Reading mutations in a nanobody against dolichyl-phosphate beta-glucosyltransferase

The target sequence, from dolichyl-phosphate beta-glucosyltransferase: MLKKDNEKPGNVSLVIPAYNEENRIKNVMTRYLDFFPGFELIVVCDGTDNTASIVKEFMNKYPQIKLLEFNERLGKGKGIIEGMKIARGNKIGFVDSDESIDPGDVGKMVDALSGADGVIASRRLKQSRVLIKQSLMRRISSKAFNILVNIIFNLGFEDTQCGAKFFRKEAISDVLNDLKTKEFEFDVELLWKLKTKGYNVVEYPITWKHSEGSSFSLFNGPKMIFSLLKVRLWG

The starting nanobody: QVQLVESGGGLVQAGGSLRLSCAASGFTISDSFSAWYRQAPGKEREWVAAIYWDGSEKKYADSVKGRFTISRDNAKNTVYLQMNSLKPEDTAVYYCYVWKRRSYWGQGTQVTVSA

Predicted starting complex, target first:
């Protein structure tokens, strides 16, 4: 029984990058729209499967859904950028399409924007709960990546790579056209450029579970180090 | 008392026009997500038109595009649906919906379009 929770955040644009997500996208859209009737959902499809067709069917039922279709693979970062460019909400964010994060935590993150310019999900705070852990190798790689990011950028976050982030429109609009990266470094670039402009971004502890198909690979480690240094030196 | 009250429905011949009004009381309709839905007998309620928070973006179902116009007057705290070139298949109960921190639904107003 929910006494205080019948009021939900609204005036929020939620970008959902969806590369070949035909098996997940229906459930993702349903969960967010049922929980948050006041959200605008912007689904960015850059794959070749039935994802876009499924979204179009939902658009007949939900006026809150917008669809961007691209004939080429954009990558996570560019997909998010394109979605945010058309966002109309006073608060703008994105979530992964993999169901790793509970919509209830998303609502609390959005509420926390009353005290910050940005709120990012974290799996690594004291109050965070990881229900299904990643493999040992992925956990080691994730910690190494975070250490590297803090050495290069001095961000001070425990978890830059968790797949839900929300921002005040003014803050994200101020950096959106300056974002250059397309892949895993996108999250780091976004946060670094917000920090450089003096925006206050805070971490929020969430309940998280690992989902297949979401991975950080050590085989790309040297490439990522080079990409991160390039962002720091040329960004 | 918080409520939405629709008005302006009625009987009209095909090709005619009606203007529906949805007056809000107990909260301000500005910066809300507002929509009109309709439900024909024996059918599921369906979305017809929507207007986004600042009023600059409007969306329409394909079946009414070009014939219906949604608008919002914040000073009168009212959402409108202008329905032109009405067809018998537009016959339904029309419901006003507004989202502002919570969902609000009107009681509905009957629109009947005779051939």
């Amino acid at each position: 029984m929910l006494k205080k929770d019948n009021e939900k955040p609204g005036n929020v644009s939620l970008v959902i990058p969806a590369y070949n997500e035909e098996n997940r996208i229906k459930n993702v859209m349903t969960r967010y729209l049922d929980f948050f009737p006041g959200f605008e959902l912007i689904v960015v499809c850059d794959g070749t499967d039935n994802t876009a067709s499924i979204v179009k069917e939902f658009m007949n039922k939900y006026p809150q859904i917008k669809l961007l279709e691209f004939n080429e693979r954009l990558g996570k970062g560019k997909g998010i950028i394109e979605g945010m460019k058309i966002a109309r909400g006073n608060k703008i964010g994105f979530v992964d399409s993999d169901e790793s994060i509970d919509p209830g935590d998303v609502g609390k993150m959005v509420d926390a924007l009353s005290g910050a310019d940005g709120v990012i999900a974290s799996r690594r705070l004291k109050q965070s709960r990881v229900l299904i852990k990643q493999s040992l190798m992925r956990r080691i790689s994730s910690k190494a990546f975070n250490i590297l990011v803090n050495i290069i950028f001095n961000l001070g976050f425990e978890d830059t790579q968790c797949g839900a982030k929300f921002f005040r429109k003014e803050a994200i609009s101020d950096v959106l056209n300056d974002l250059k990266t397309k892949e895993f470094e996108f999250d780091v670039e976004l946060l670094w450029k917000l920090k450089t402009k003096g925006y206050n971004v805070v971490e929020y502890p969430i309940t998280w579970k690992h989902s297949e198909g979401s991975s950080f690979s050590l085989f790309n480690g040297p490439k990522m180090i080079f990409s991160l240094l390039k962002v720091r030196l040329w960004g | 008392q918080v409520q939405l009250v629709e008005s302006g429905g009625g009987l009209v011949q095909a090709g005619g026009s009606l203007r529906l009004s949805c007056a809000a009381s107990g909260f301000t309709i500005s910066d809300s997500f507002s929509a009109w839905y309709r439900q024909a007998p024996g059918k599921e309620r369906e979305w017809v038109a929507a207007i986004y928070w600042d009023g600059s973006e409007k969306k329409y179902a394909d079946s009414v595009k070009g014939r219906f116009t949604i608008s919002r007057d914040n000073a009168k705290n009212t959402v409108y649906l202008q329905m032109n070139s009405l067809k018998p298949e537009d016959t339904a109960v029309y419901y006003c919906y507004v989202w502002k921190r919570r969902s609000y639904w009107g009681q509905g107003t009957q629109v009947t379009v005779s051939a």

The site spans target loops around Glu7, Asn11, Pro37, Pro63 and Arg88, along with the strand residues Glu40 and Lys66. Residues are numbered sequentially along each chain, without an antibody numbering scheme. Every structure and binding effect here is predicted by computer, and none is measured in a laboratory. Each design mutates the template, the best binder so far, and is compared with it.

1. Is Trp99 to Leu, in the binder's CDR3, bad news for binding? Yes, predicted binding suffers greatly. The tryptophan rests against the target's Lys8, Pro37 and Gly38, whereas with leucine the complex cannot be modelled reliably. That leaves no new contacts to explain the loss, and the template keeps Trp99.

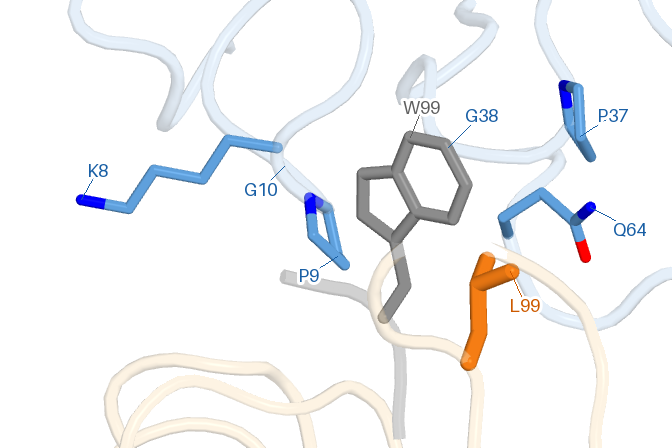
Trp99 to Leu near the target's Lys8, Pro37 and Gly38, with the old side chain gray, the new one orange and target residues blue. The close-ups each come from a single predicted structure, whose polar contacts are dashed; the description keeps to bonds found in a majority of the models.

2. Is Glu57 to Ala, in CDR2, going to bind the target worse? Yes, it is predicted to. The glutamate forms salt bridges with the target's Lys66 and Arg88, while alanine only leans on Arg88. Those bridges appear to outweigh any repulsion from the target's nearby Glu40, so Glu57 stays.

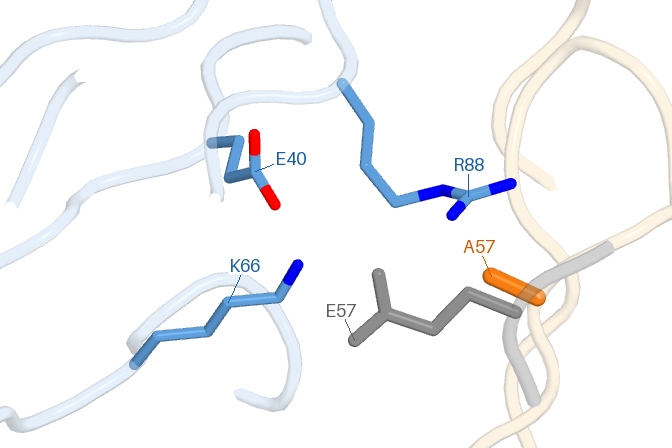
Glu57 to Ala beside the target's Glu40, Lys66 and Arg88.

3. What is the expected outcome of Ser56 to Thr, in CDR2? Probably unchanged binding. Serine hydrogen-bonds to the target's Arg88, and threonine only grazes it. That bond seems dispensable, but with nothing gained the template keeps serine.

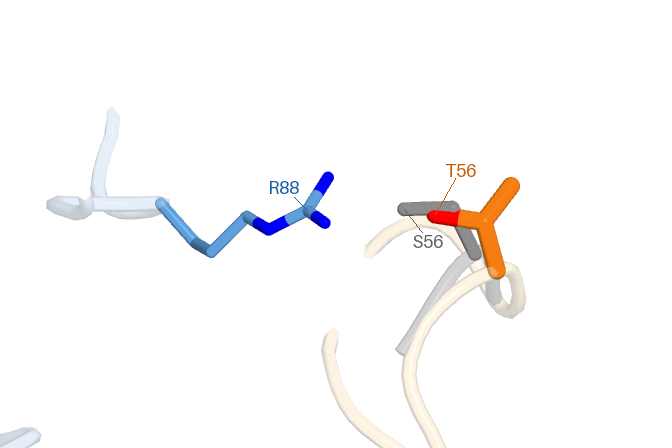
Ser56 to Thr beside the target's Arg88.

4. Is the predicted effect of Trp53 to Phe, in CDR2, positive, negative or null? Positive. Phenylalanine keeps the tryptophan's contacts with the target's Asn11, Glu40, Arg88 and Gly89 and adds Val12, while the binder's Tyr52 now meets the target's Gln64. The smaller ring may settle more easily in this template, and Phe53 is carried forward.

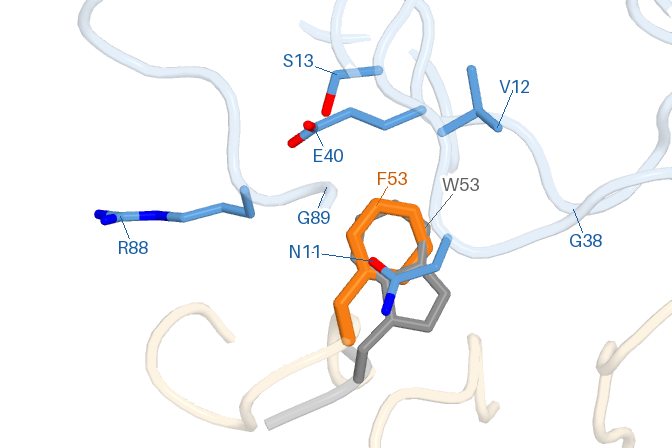
Trp53 to Phe among the target's Asn11, Val12, Glu40, Arg88 and Gly89.

5. Does Trp99 to Ser make a stronger binder? Yes, stronger by prediction. Serine gives up the target's Lys8, keeps Pro37 and hydrogen-bonds to the backbone of Gly38. The binder's Asp31 and Lys100 gain contacts with the target's Asn11 and Gly10, respectively, although its Arg101 loses bonds to Glu7 and Lys8 and its Tyr52 leaves Gln64. A small polar residue may let the loop reseat, with a side-chain bond that leucine cannot offer. Ser99 joins the template.

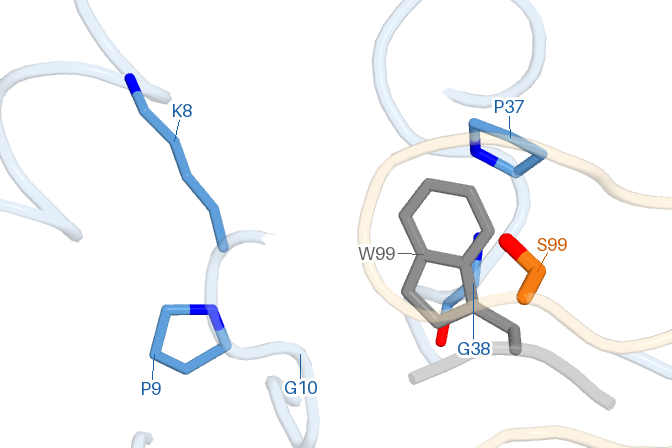
Trp99 to Ser near the target's Lys8, Pro37 and Gly38.

6. How would you sum up Tyr97 to Phe, in CDR3? Sharply reduced binding is predicted. Tyrosine only brushes the target's Pro37 and Gln64, and phenylalanine only Pro37, which hardly explains the drop. Elsewhere, the binder's Asp31, Lys100 and Arg101 lose contacts with Asn11, Gly10 and Lys8, so the hydroxyl may support the interface indirectly. Tyr97 stays.

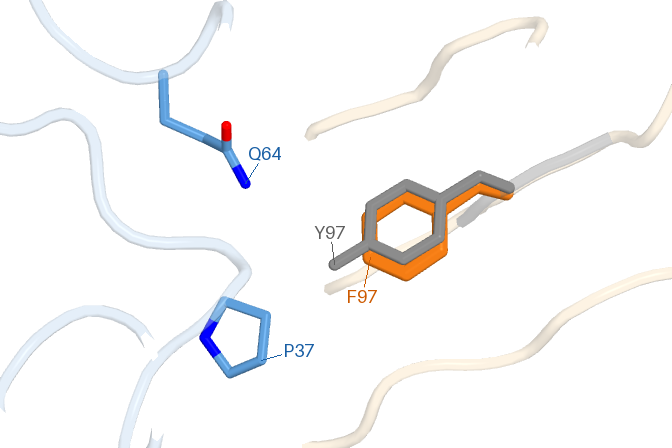
Tyr97 to Phe near the target's Pro37 and Gln64.

7. Does Arg101 to Leu, in CDR3, spell trouble? Yes, predicted binding falls a long way. In this template the arginine lies against the target's Lys8, Phe36 and Phe39, hydrogen-bonds to the Pro9 backbone and forms a salt bridge with Asp111. Leucine, shorter and uncharged, holds no lasting contact, and the binder's Lys100 loses Gly10 too. Arg101 stays.

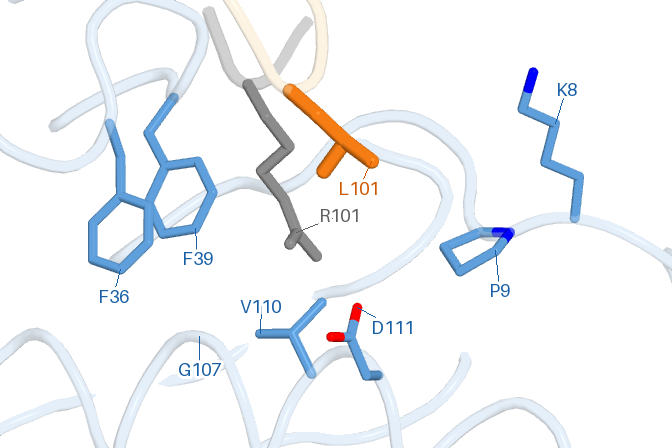
Arg101 to Leu among the target's Lys8, Pro9, Phe36, Phe39 and Asp111.

8. Will Asp31 to Asn, in CDR1, bind worse? Yes, far worse in the model. Aspartate sits against the target's Asn11 and hydrogen-bonds to it, while asparagine scarcely reaches it. The two are similar in shape, which suggests that the charge matters. The template keeps Asp31.

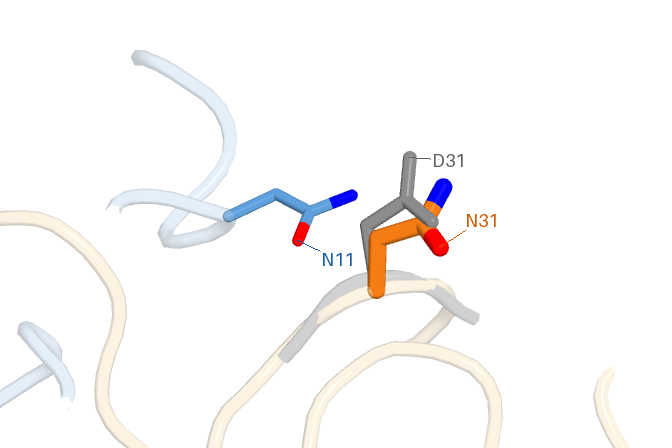
Asp31 to Asn beside the target's Asn11.

9. What should we expect from Tyr52 to Phe, in CDR2? Probably improved binding. Removing the hydroxyl costs a hydrogen bond to the backbone of the target's Pro63, but the ring stays against Glu40 and Lys66 and picks up Gln64. Ring packing seems to count for more here than that bond, and Phe52 enters the template.

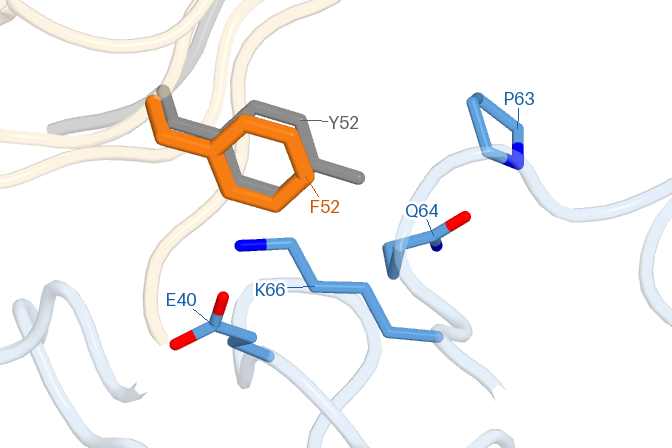
Tyr52 to Phe among the target's Glu40, Pro63, Gln64 and Lys66.

10. Does Arg101 to Ile move predicted affinity up, down or not at all? Down, and steeply. Isoleucine merely skims the target's Lys8, Pro9 and Gly10, losing the arginine's salt bridge to Asp111, its hydrogen bonds and its packing on Phe36 and Phe39. The binder's Lys100 again leaves Gly10. As with leucine, a hydrophobic chain seems no substitute for reach and charge, so Arg101 remains.

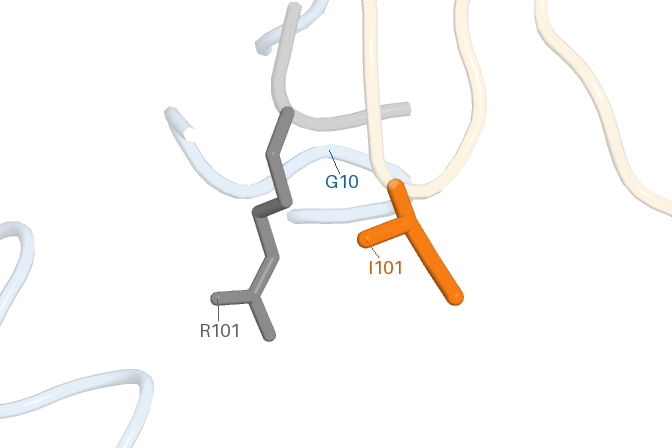
Arg101 to Ile near the target's Gly10, with the old binder laid onto the new pose.

11. Is the Ser56 to Asn variant a stronger binder? No, it is predicted to be weaker. Asparagine loses the hydrogen bond to the target's Arg88, but so does threonine, at no apparent cost. The cause may lie in wider shifts: the binder's Arg101 lets go of Pro9 and Phe39, and gains such as a salt bridge from its Asp54 to Arg88 seem not to compensate. Ser56 stays.

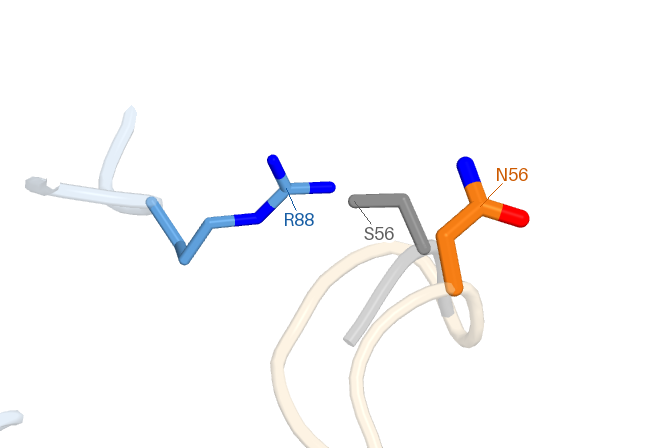
Ser56 to Asn beside the target's Arg88.

12. What does Tyr104 to Phe, in CDR3, amount to? Essentially unaltered binding, by prediction. Tyrosine touches and hydrogen-bonds to the target's Glu7, while phenylalanine rests on Asn6 instead. One contact apparently stands in for the other, and the template keeps Tyr104.

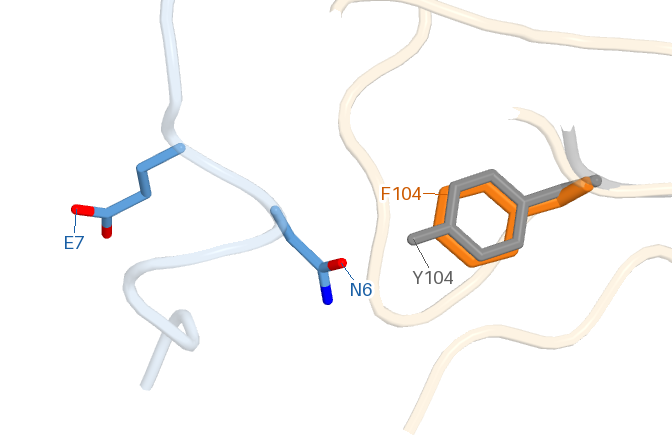
Tyr104 to Phe near the target's Asn6 and Glu7.

13. Is Phe53 to Trp, restoring the starting residue, bad news? No, the prediction is neutral. Tryptophan keeps the ring's contacts and adds hydrogen bonds to the backbone of the target's Gly10 and Gly38. The binder's CDR1 gains contacts too, but its Arg101 loses the bond to Pro9. Phenylalanine's earlier advantage seems to depend on its surroundings, since positions 52 and 99 have changed. Phe53 stays.

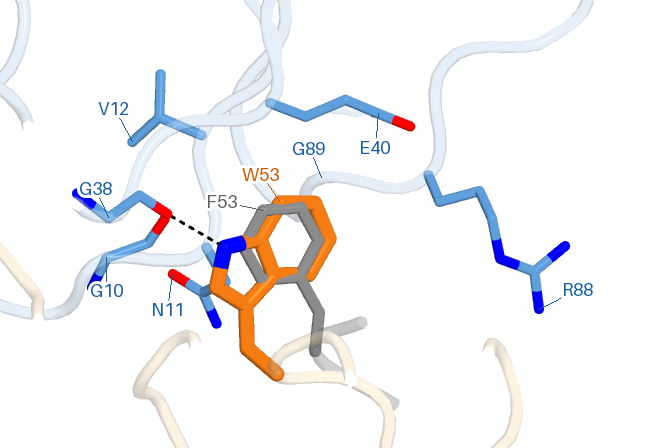
Phe53 to Trp among the target's Gly10, Asn11, Val12, Gly38, Glu40 and Arg88.

14. Is Glu57 to Lys going to bind worse? Yes, it is predicted to be much worse. No trustworthy pose emerges, so the explanation is an inference: lysine would put a positive charge beside the target's Lys66 and Arg88, turning the glutamate's salt bridges into repulsion. That fits the milder loss with alanine. Glu57 remains.

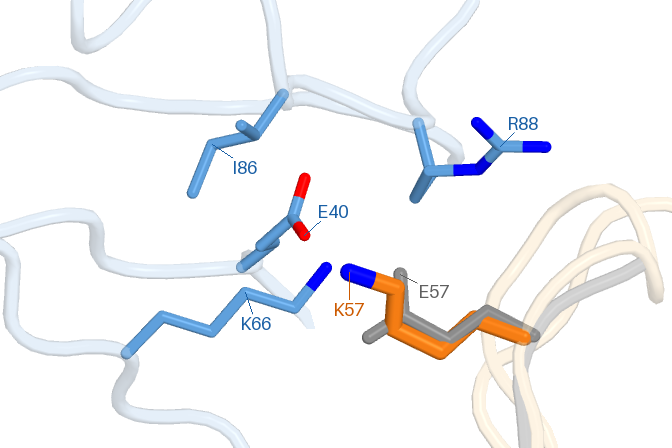
Glu57 to Lys near the target's Glu40, Lys66 and Arg88, with the variant laid onto the earlier design's pose.

15. What is the expected outcome of Asp31 to Ser? Probably diminished binding. Like asparagine, serine loses the hydrogen bond to the target's Asn11 and hardly meets it. The binder's Ser99 gains a bond to the Pro37 backbone, but its Lys100 loses Gly10 and its Arg101 loses Pro9 and Phe39. The template keeps Asp31.

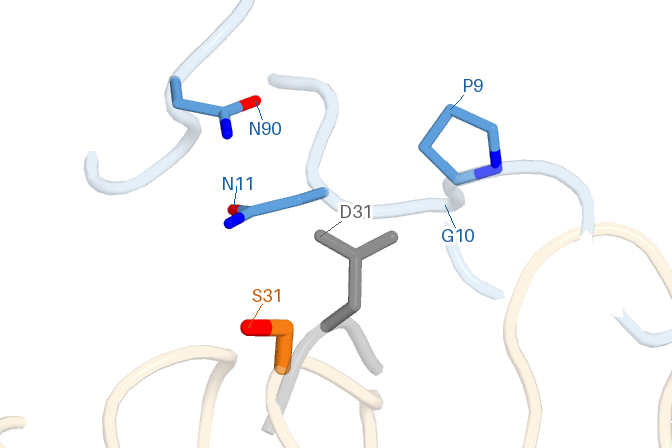
Asp31 to Ser near the target's Pro9, Gly10 and Asn11.

16. Is the predicted effect of Arg102 to Glu, in CDR3, positive, negative or null? About null. The arginine bonds to the target's Glu7 through its own backbone, so its charge may contribute little. Glutamate loses that bond and just brushes Pro37, while the backbone of the binder's Thr28 picks up Glu7. Arg102 stays.

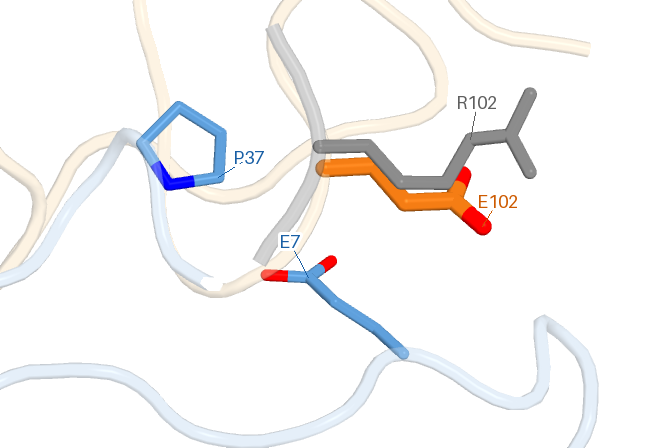
Arg102 to Glu near the target's Glu7 and Pro37.

17. Does Asp31 to Glu make a stronger binder? No, it is predicted to bind about as well. Glutamate replaces the aspartate's contacts with a backbone-to-backbone hydrogen bond to the target's Asn11. Both acids fare better than asparagine or serine, which points to negative charge, although no salt bridge explains why. Asp31 is kept.

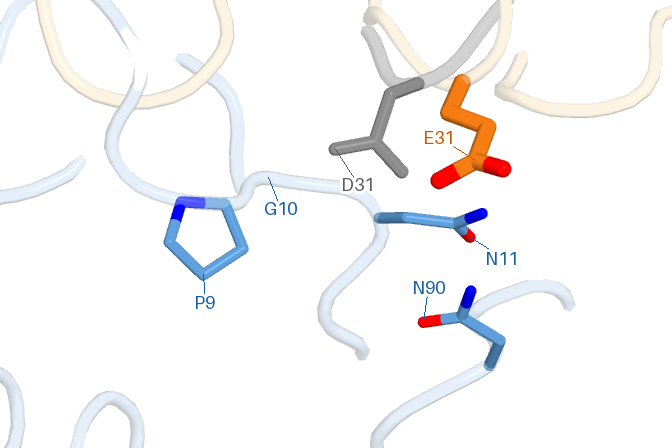
Asp31 to Glu near the target's Pro9, Gly10 and Asn11.

The best binder overall is design 9, which carries Tyr52 to Phe, Trp53 to Phe and Trp99 to Ser. It is predicted to bind far better than the starting nanobody, and its interface is modelled with confidence.

Its sequence: QVQLVESGGGLVQAGGSLRLSCAASGFTISDSFSAWYRQAPGKEREWVAAIFFDGSEKKYADSVKGRFTISRDNAKNTVYLQMNSLKPEDTAVYYCYVSKRRSYWGQGTQVTVSA

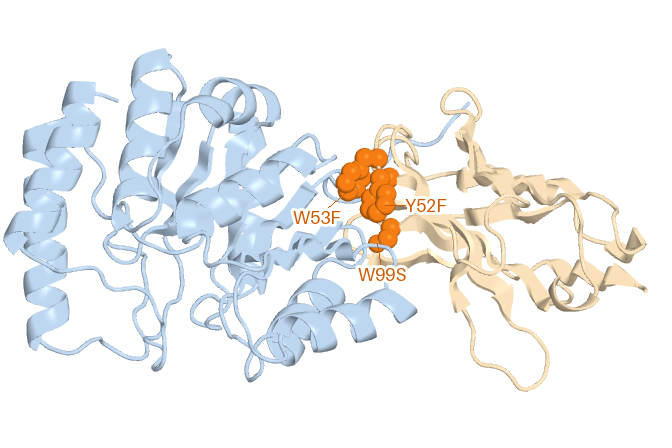
The whole final complex, with the target pale blue, the binder pale orange and the side chains that differ from the start as orange spheres.

What does this target want from a binder? The predictions favor two charged anchors: arginine at 101, reaching past the target's Phe36 and Phe39 to Asp111, and glutamate at 57, paired with its Lys66 and Arg88. They also favor an acid at binder position 31, beside the target's Asn11, and a small polar serine at 99, against the Gly38 backbone. In CDR2 they favor aromatic rings, with phenylalanine at 52 and either phenylalanine or tryptophan at 53 in the final setting. The binder's Phe33, Trp47, Ala50 and Lys59 gather around the target's Pro63, but their importance is untested.

The predictions tolerate threonine at 56, glutamate at 102 and phenylalanine at 104. They argue against leucine or isoleucine at 101, alanine and especially lysine at 57, asparagine or serine at 31, leucine at 99 and asparagine at 56. They also favor keeping the hydroxyl of Tyr97, however little that residue touches the target.